# Tuning an antibody against an ABM domain protein

The target is an ABM domain-containing protein from the archaeal class Nitrososphaeria. The site spans a helix, the loop that follows it and neighbouring strands, and the binder is an antibody Fv with a heavy chain (HC) and a light chain (LC).

Target sequence: MKKNLTHIRFVKHNRVYYQKQAKRAEAVKLLLEFFSRIEGKVKGMRGYAIMDGIEDQEYESIILTFWENKEDMDTFYKPDNKLLTDLVERLKPLFEQMPRRESYSMIEFKV

Starting design: VH: QVQLQESGPGLVAPSQSLSITCTVSGFTFKRYIDNWVRQPPGKGLEWLGMIQDNGKISYNSALKSRLSISKDNSKSQVFLKMNSLHTDDTARYYCARFASFKKHYWGQGTTLTVSS VL: DIVLTQSPASLSASVGETVTITCRASGNIVGFLAWYQQKQGKSPQLLVYYASKLADGVPSRFSGSGSGTQYSLKINSLQPEDFGSYYCQHSDDTSLTFGGGTKLEIK

This is the structural model for those sequences.
Amino acid sequence: MKKNLTHIRFVKHNRVYYQKQAKRAEAVKLLLEFFSRIEGKVKGMRGYAIMDGIEDQEYESIILTFWENKEDMDTFYKPDNKLLTDLVERLKPLFEQMPRRESYSMIEFKV
Amino acid sequence: QVQLQESGPGLVAPSQSLSITCTVSGFTFKRYIDNWVRQPPGKGLEWLGMIQDNGKISYNSALKSRLSISKDNSKSQVFLKMNSLHTDDTARYYCARFASFKKHYWGQGTTLTVSS
Amino acid sequence: DIVLTQSPASLSASVGETVTITCRASGNIVGFLAWYQQKQGKSPQLLVYYASKLADGVPSRFSGSGSGTQYSLKINSLQPEDFGSYYCQHSDDTSLTFGGGTKLEIK
Repeated sequence: MKKNLTHIRFVKHNRVYYQKQAKRAEAVKLLLEFFSRIEGKVKGMRGYAIMDGIEDQEYESIILTFWENKEDMDTFYKPDNKLLTDLVERLKPLFEQMPRRESYSMIEFKV
Repeated sequence: QVQLQESGPGLVAPSQSLSITCTVSGFTFKRYIDNWVRQPPGKGLEWLGMIQDNGKISYNSALKSRLSISKDNSKSQVFLKMNSLHTDDTARYYCARFASFKKHYWGQGTTLTVSS
Repeated sequence: DIVLTQSPASLSASVGETVTITCRASGNIVGFLAWYQQKQGKSPQLLVYYASKLADGVPSRFSGSGSGTQYSLKINSLQPEDFGSYYCQHSDDTSLTFGGGTKLEIK
């Protein structure tokens, strides 16, 4: 199924650190539920990826969100976005450290 | 057993530069953020900047033009440099390593006096 | 950037009293708030993380609460060793800020 892979111009990279493997597994479940609930309902969001770390990154995950434009991405990550802050409240007990967020411009995405 | 120790010059003249070294020992965590914090006599804590384990640096925006943070992982050292010192920069300077929300390690601090 | 407004700036209380210190954030910080105690001449010591979780070894007479933009630290039944300064603190991955501090003096 090809879901909005065109028009991806920006990516938010979220690196998350969990207390242990079981906490990471619990977080992945909450994240899958969240993204399923919001699918097609967030302006400018074109997709997401949830990746668990392997080897030396065993308690980490990366969550990417894909965006058509920077303005919609920035709006989603504002501190007053209740949709995101409610998710973070549920995830917070699972975190070992504050998530690290970085923004990127998409140069090329090829499959 | 985790120990942080600041080492600095103690007394510096105005317009000169400050260099402080934080040496970390007994630390075994993979992920952390190192912070520099200062405290003028009788005043509150002021954050200066941070450096992540991956080398990413962020500064207090009000002081950014005068600050430089770096590290040497092979020596377990973090460095703070501040240029163009004023007497207002007189303070106790701390390094602090945050390994998690509940694991915060502070040095004892080193005093800098900026005086003619 | 988040600004933390802490009150009161100073406070006098007797042993056995209960005191409350407040911290207001300029935006929703989702409970990512810590409280520190700093005794004179010493480094800051973590008391509370996640707004309400006690750090290891902290007596149960300390409690933190709050959500969104409003947070507080409560000290029940003050002891002589509780005098000193208290700071709220928030950080994300690129910034850190402290409240202005509260100096607690024991009468």

Antibody residues carry an HC or LC label, and unlabelled residues belong to the target. Numbering is sequential along each chain and follows no antibody scheme.

All structures and binding outcomes here are computed, and none has been measured. Each variant is built on and compared with the parent, the best design so far. Substitutions carry forward only when the variant becomes the new parent.

## 1. HC F101I

Problem: HC Phe101, in CDR-H3, lies against Glu96, Gln97 and Met98 and shares a backbone hydrogen bond with Glu96. What happens with isoleucine?

Solution: Predicted binding is much weaker, and no reliable bound arrangement emerges. In this parent, the ring may supply packing that a smaller, branched side chain cannot.

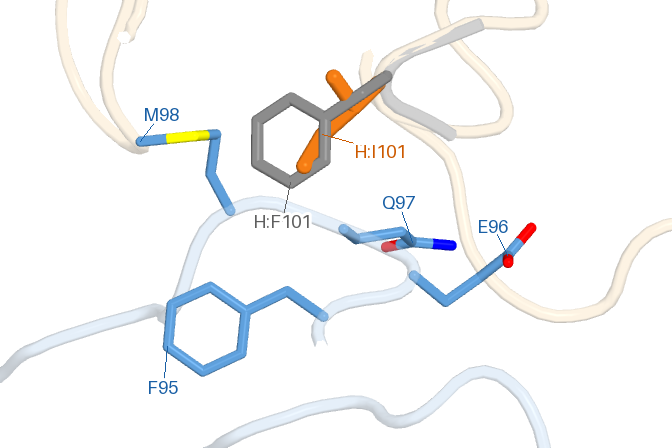
HC F101I, with the old side chain in gray, the new one in orange and target residues Phe95 to Met98 in blue. The close-ups each come from a single predicted structure, whose polar contacts are dashed; the discussion ignores those that don't recur across predictions.

## 2. HC R31K + LC S91Y + LC D92V

Problem: HC Arg31, in CDR-H1, rests on Tyr17, forms a salt bridge with Glu60 and hydrogen-bonds to Gln97 through its backbone. LC Ser91 and LC Asp92, in CDR-L3, only graze Met98. How do lysine, tyrosine and valine fare?

Solution: The variant scores far below the parent. Its placement on the target is uncertain, and no single substitution can be blamed.

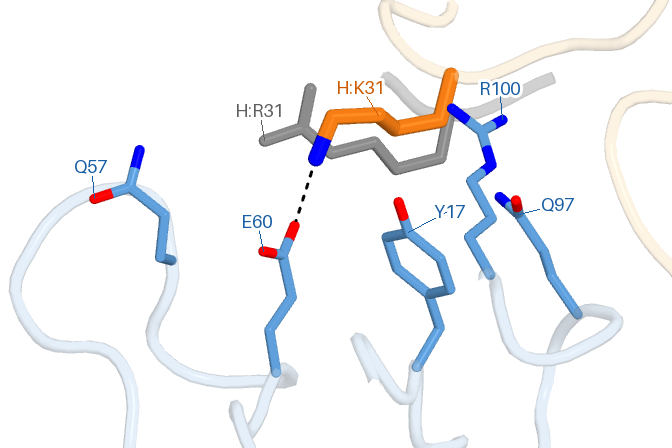
HC R31K beside Tyr17, Glu60 and Gln97.

## 3. LC G31W

Problem: LC Gly31, in CDR-L1, makes marginal contact with Lys92. What does tryptophan do here?

Solution: The predicted effect is strongly negative, with no dependable model of the complex. The large ring may crowd the helix, or the loop may need glycine's flexibility.

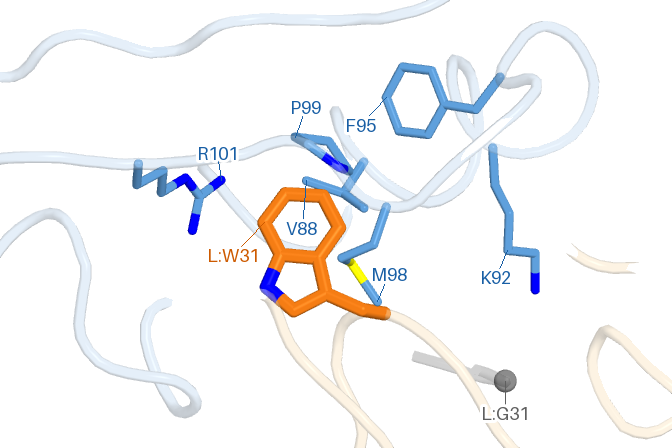
LC G31W overlaid on the parent's pose, near Val88, Lys92 and Met98.

## 4. HC I33D + HC S100K + HC F101L

Problem: HC Ile33, in CDR-H1, brushes Arg100. In CDR-H3, HC Ser100 meets Glu96 and HC Phe101 covers Glu96 to Met98. What follows from two new charges and a leucine?

Solution: Together they are predicted to destabilize the complex severely. Without a trustworthy structure, the effects of charge and altered packing cannot be separated.

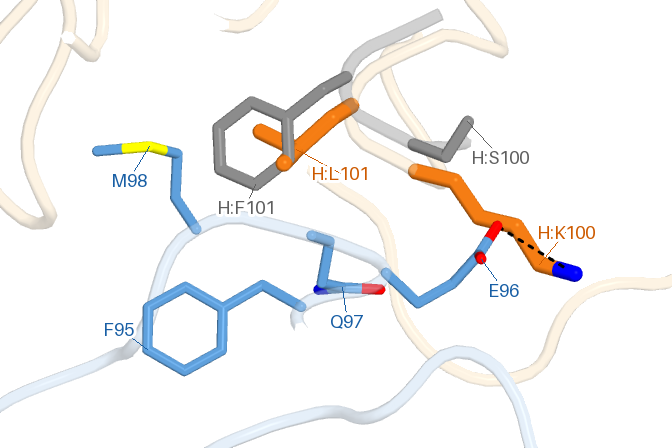
HC S100K + HC F101L beside Phe95 to Met98.

## 5. HC F101A

Problem: HC Phe101 contacts Glu96 to Met98, but its hydrogen bond uses only backbone atoms. How does alanine compare?

Solution: Alanine scores far below the parent and leaves the binding mode unresolved. The backbone bond probably needs support from side-chain packing.

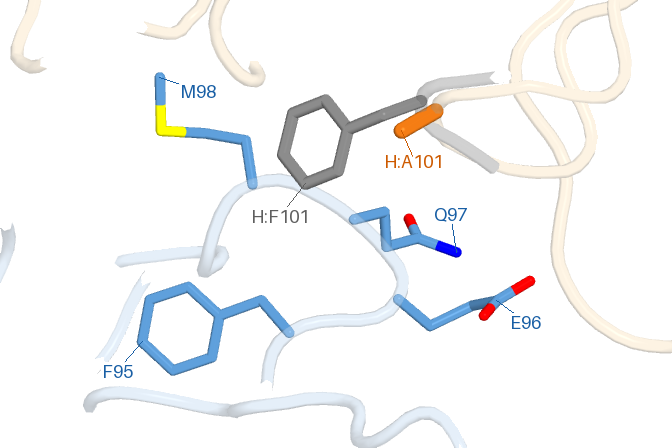
HC F101A with Glu96, Gln97 and Met98.

## 6. HC R31F + HC I33L + HC D53I

Problem: HC Arg31 pairs with Glu60, HC Ile33 skims Arg100, and HC Asp53, in CDR-H2, forms a salt bridge with Arg100. What if all three carry new, hydrophobic side chains?

Solution: The combination is predicted to be about neutral, so the parent stays. HC Phe31 contacts Tyr17, Tyr18, Tyr59 and Glu60, with backbone hydrogen bonds to Gln19 and Gln97. HC Ile53 meets Tyr17 and Gln97, and HC Leu33 grazes Gln97.

Meanwhile, Arg100 loses its contacts with HC Tyr32 and HC Gln52 and sits near the like-charged HC Lys56. New packing seems to offset the lost polar interactions.

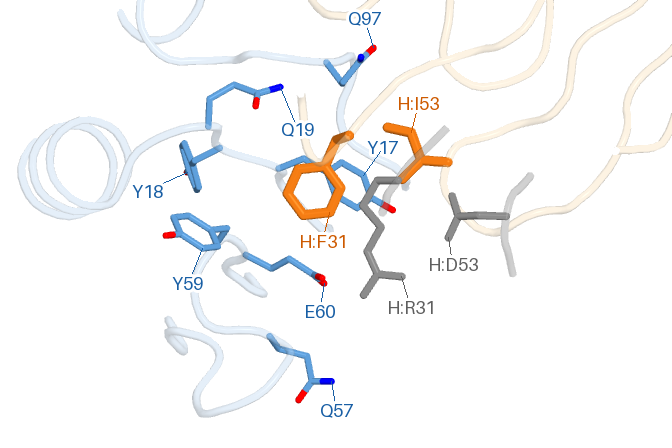
HC R31F + HC D53I among Tyr17, Tyr18, Tyr59, Glu60 and Gln97.

## 7. HC A99V

Problem: HC Ala99, in CDR-H3, hydrogen-bonds to Gln97 through its backbone. What does the bulkier valine change?

Solution: Predicted binding is weaker. The hydrogen bond remains, so the contacts do not explain the drop.

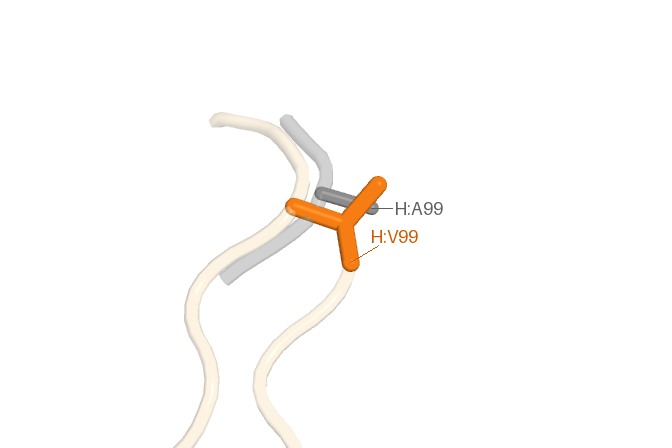
HC A99V, with no target residue near enough to draw.

## 8. LC F32Y

Problem: LC Phe32, in CDR-L1, nestles among Val88, Lys92, Phe95 and Met98. What is the effect of adding a hydroxyl?

Solution: It is predicted to be highly deleterious, and the antibody finds no convincing position. This largely nonpolar patch may offer the hydroxyl neither room nor a hydrogen-bond partner.

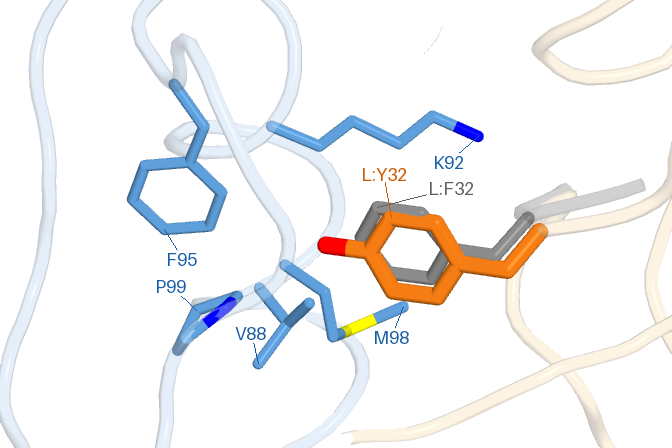
LC F32Y among Val88, Lys92, Phe95 and Met98.

## 9. HC S100L + HC F101Y + LC G31Q

Problem: HC Ser100 touches Glu96, HC Phe101 lies along Glu96 to Met98, and LC Gly31 just reaches Lys92. How does enlarging all three play out?

Solution: The variant falls far below the parent, with no well-defined predicted complex. Crowding is plausible, but its source cannot be isolated.

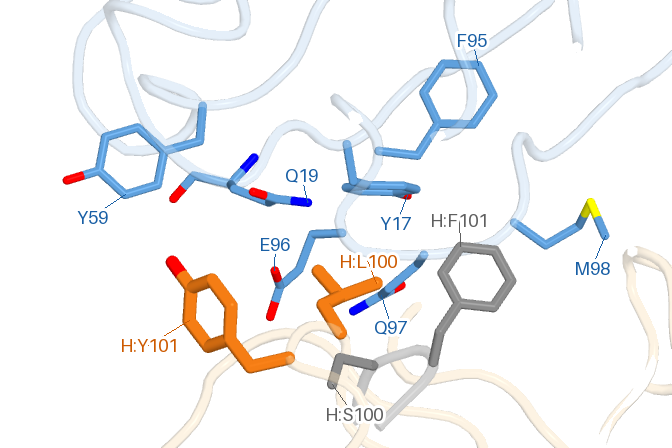
HC S100L + HC F101Y overlaid on the parent's pose, with Tyr17, Tyr59 and Phe95 to Met98.

## 10. HC R31E

Problem: HC Arg31 leans on Tyr17 and pairs with Glu60. What does reversing its charge do?

Solution: Much weaker binding is predicted, and the geometry becomes uncertain. A likely cause is that attraction to Glu60 turns into repulsion.

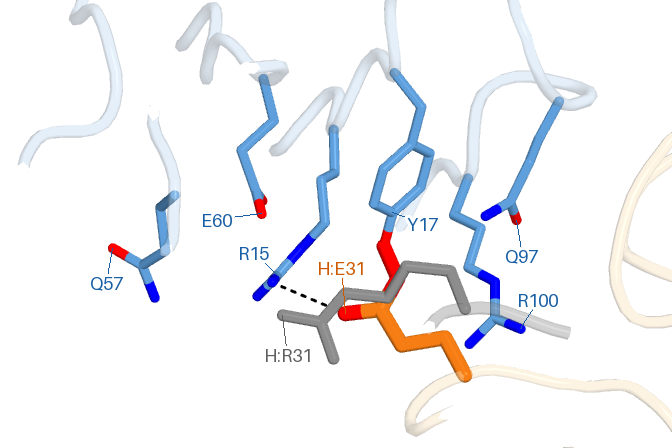
HC R31E near Arg15, Tyr17 and Glu60.

## 11. HC I33T

Problem: HC Ile33 has only glancing contact with Arg100. How does the smaller, more polar threonine fare?

Solution: The predicted effect is positive, and this variant becomes the parent. HC Thr33 also only grazes Arg100, so the contacts offer no clear explanation.

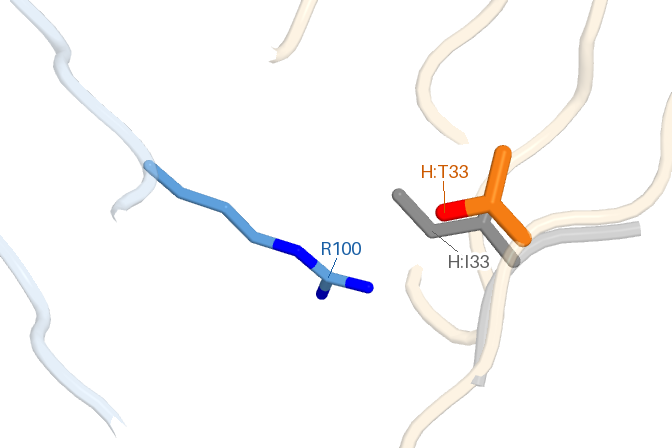
HC I33T next to Arg100.

## 12. HC F29H + HC R31Y + HC F101I

Problem: HC Phe29, in CDR-H1, has no persistent target contact. HC Arg31 still meets Tyr17, Glu60 and Gln97, and in this parent it lies near the positive Arg15. HC Phe101 covers Glu96 to Met98. What do histidine, tyrosine and isoleucine bring?

Solution: Predicted binding is stronger, and all three join HC I33T in the new parent. HC Tyr31 fits against Tyr17, Glu60 and Gln97, hydrogen-bonds to Glu60 and keeps the backbone bond to Gln97. HC His29 makes no lasting contact. HC Ile101 retains the backbone bond to Glu96 and the packing against Gln97 and Met98, while LC Tyr50 loses its hydrogen bond to Phe95.

Tyrosine may help by engaging Glu60 without repelling Arg15, although no variant isolates it. HC F101I scores poorly alone in variant 1, so its effect appears to depend on the surrounding sequence.

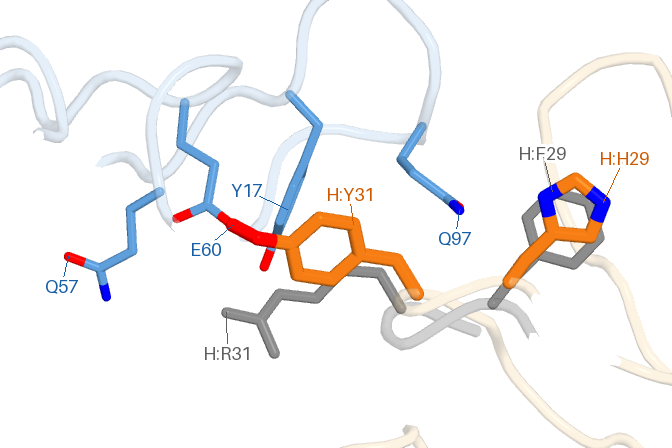
HC F29H + HC R31Y with Tyr17, Gln57, Glu60 and Gln97.

## 13. HC Y31D

Problem: HC Tyr31 contacts Tyr17 and Gln97 and hydrogen-bonds to Glu60. What happens with aspartate?

Solution: The substitution is predicted to destabilize the complex greatly. HC Asp31 keeps the Tyr17 contact and the backbone bond to Gln97, and HC Ile101 gains contact with Glu96. However, a negative charge now sits beside Glu60, suggesting repulsion, as with glutamate in variant 10.

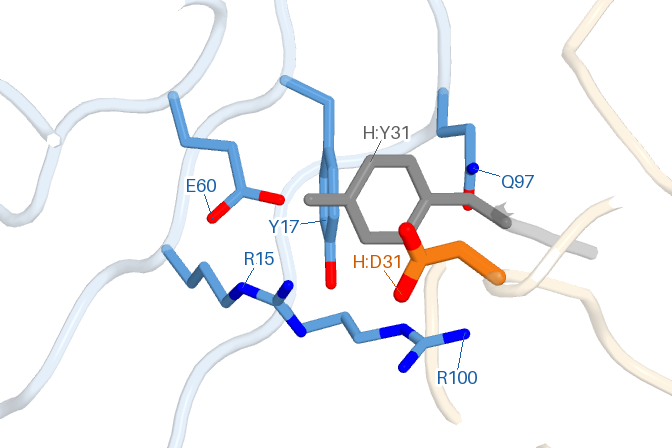
HC Y31D near Arg15, Tyr17, Glu60 and Gln97.

## 14. LC S91Y

Problem: LC Ser91 scarcely reaches Met98. What does tyrosine do on its own?

Solution: The variant scores about level with the parent and is not kept. LC Tyr91 settles against Met98, while HC Ile101 gives up Met98 and picks up Glu96. The contacts seem to be traded with no net gain.

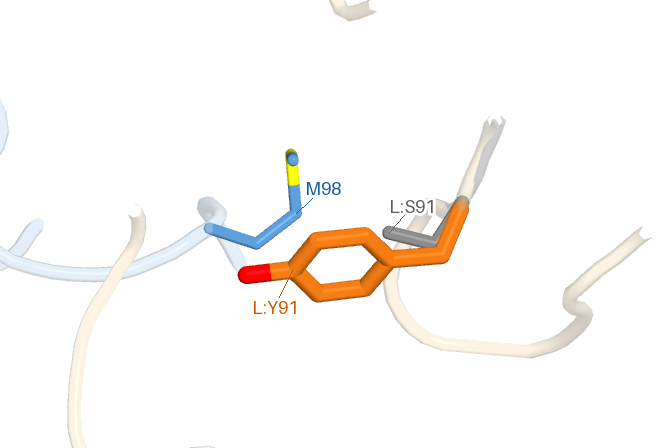
LC S91Y beside Met98.

## 15. HC D53G

Problem: HC Asp53 forms a salt bridge with Arg100. What if its side chain is removed?

Solution: Predicted binding weakens sharply, with no reliable placement. Losing the bridge or loosening the loop could be responsible. Variant 6 gives up the same bridge at no overall cost, but there new packing may compensate.

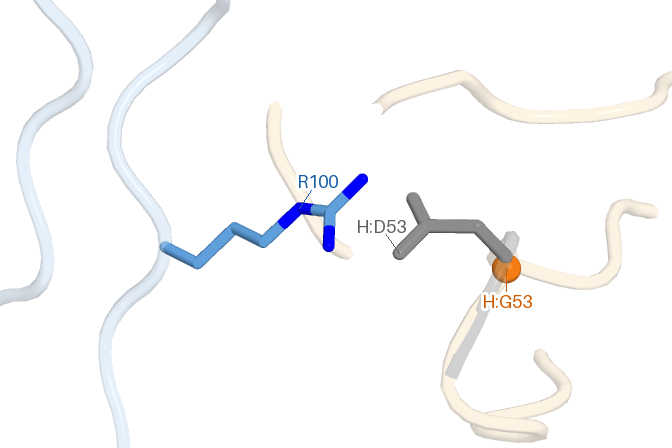
HC D53G overlaid on the parent's pose, beside Arg100.

## 16. HC I101K + LC S91R + LC D93F

Problem: HC Ile101 rests against Gln97 and Met98, and LC Ser91 brushes Met98. LC Asp93, in CDR-L3, lies along Arg100 and hydrogen-bonds to the Arg101 backbone. How do lysine, arginine and phenylalanine compare?

Solution: The set is predicted to be strongly deleterious and yields no credible complex. Charges beside the nonpolar Met98 and the loss of an acid near Arg100 could each contribute.

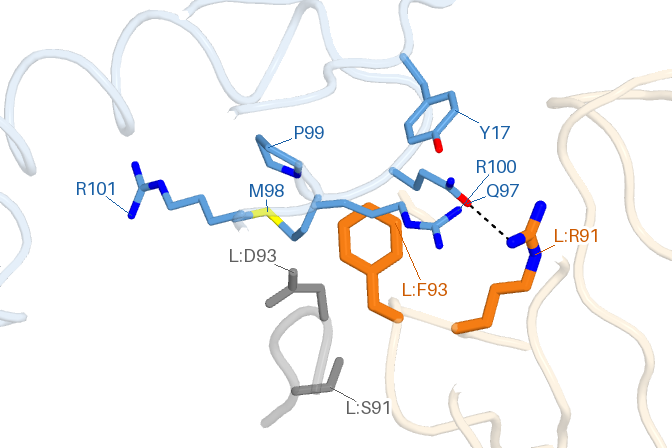
LC S91R + LC D93F with Met98, Pro99, Arg100 and Arg101.

## What this target wants from a binder

The best design is variant 12, carrying HC F29H + HC R31Y + HC I33T + HC F101I. It scores far above the start, and its interface is predicted with moderate confidence.

Final design: VH: QVQLQESGPGLVAPSQSLSITCTVSGFTHKYYTDNWVRQPPGKGLEWLGMIQDNGKISYNSALKSRLSISKDNSKSQVFLKMNSLHTDDTARYYCARFASIKKHYWGQGTTLTVSS VL: DIVLTQSPASLSASVGETVTITCRASGNIVGFLAWYQQKQGKSPQLLVYYASKLADGVPSRFSGSGSGTQYSLKINSLQPEDFGSYYCQHSDDTSLTFGGGTKLEIK

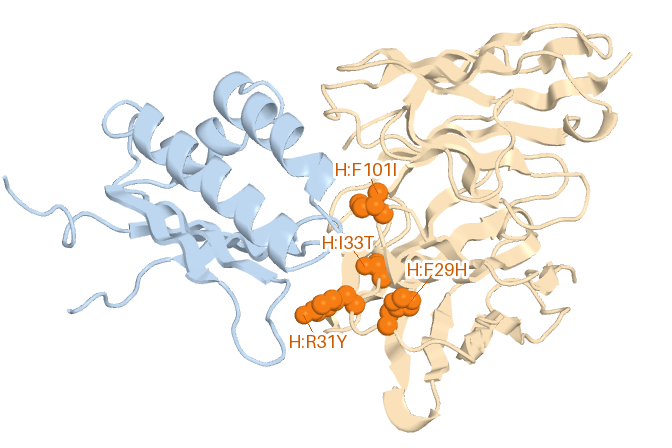
The final complex, with the target in pale blue, the antibody in pale orange and the side chains that differ from the start as orange spheres.

The predictions favor a binder that follows the target from its helix through Glu102. At the helix, LC Val30, LC Phe32 and LC Tyr50 provide packing, with phenylalanine preferred over tyrosine at LC position 32. Along the loop, HC Ala99 and HC Ile101 make backbone hydrogen bonds. HC position 101 appears to need a sizeable hydrophobic side chain, though isoleucine scores well only alongside the other retained substitutions.

Farther along, the modelled interface is polar: HC Asp53 pairs with Arg100, HC Lys56 pairs with Glu102, and LC Asp93 bonds to the Arg101 backbone. Threonine is favored over isoleucine at HC position 33. Facing Tyr17 and Glu60, the best design has an aromatic hydrogen-bond donor at HC position 31.

The predictions argue against acids at HC position 31, tryptophan at LC Gly31, valine at HC Ala99, and stripping HC position 53 or 101 of its side-chain contacts with nothing to replace them.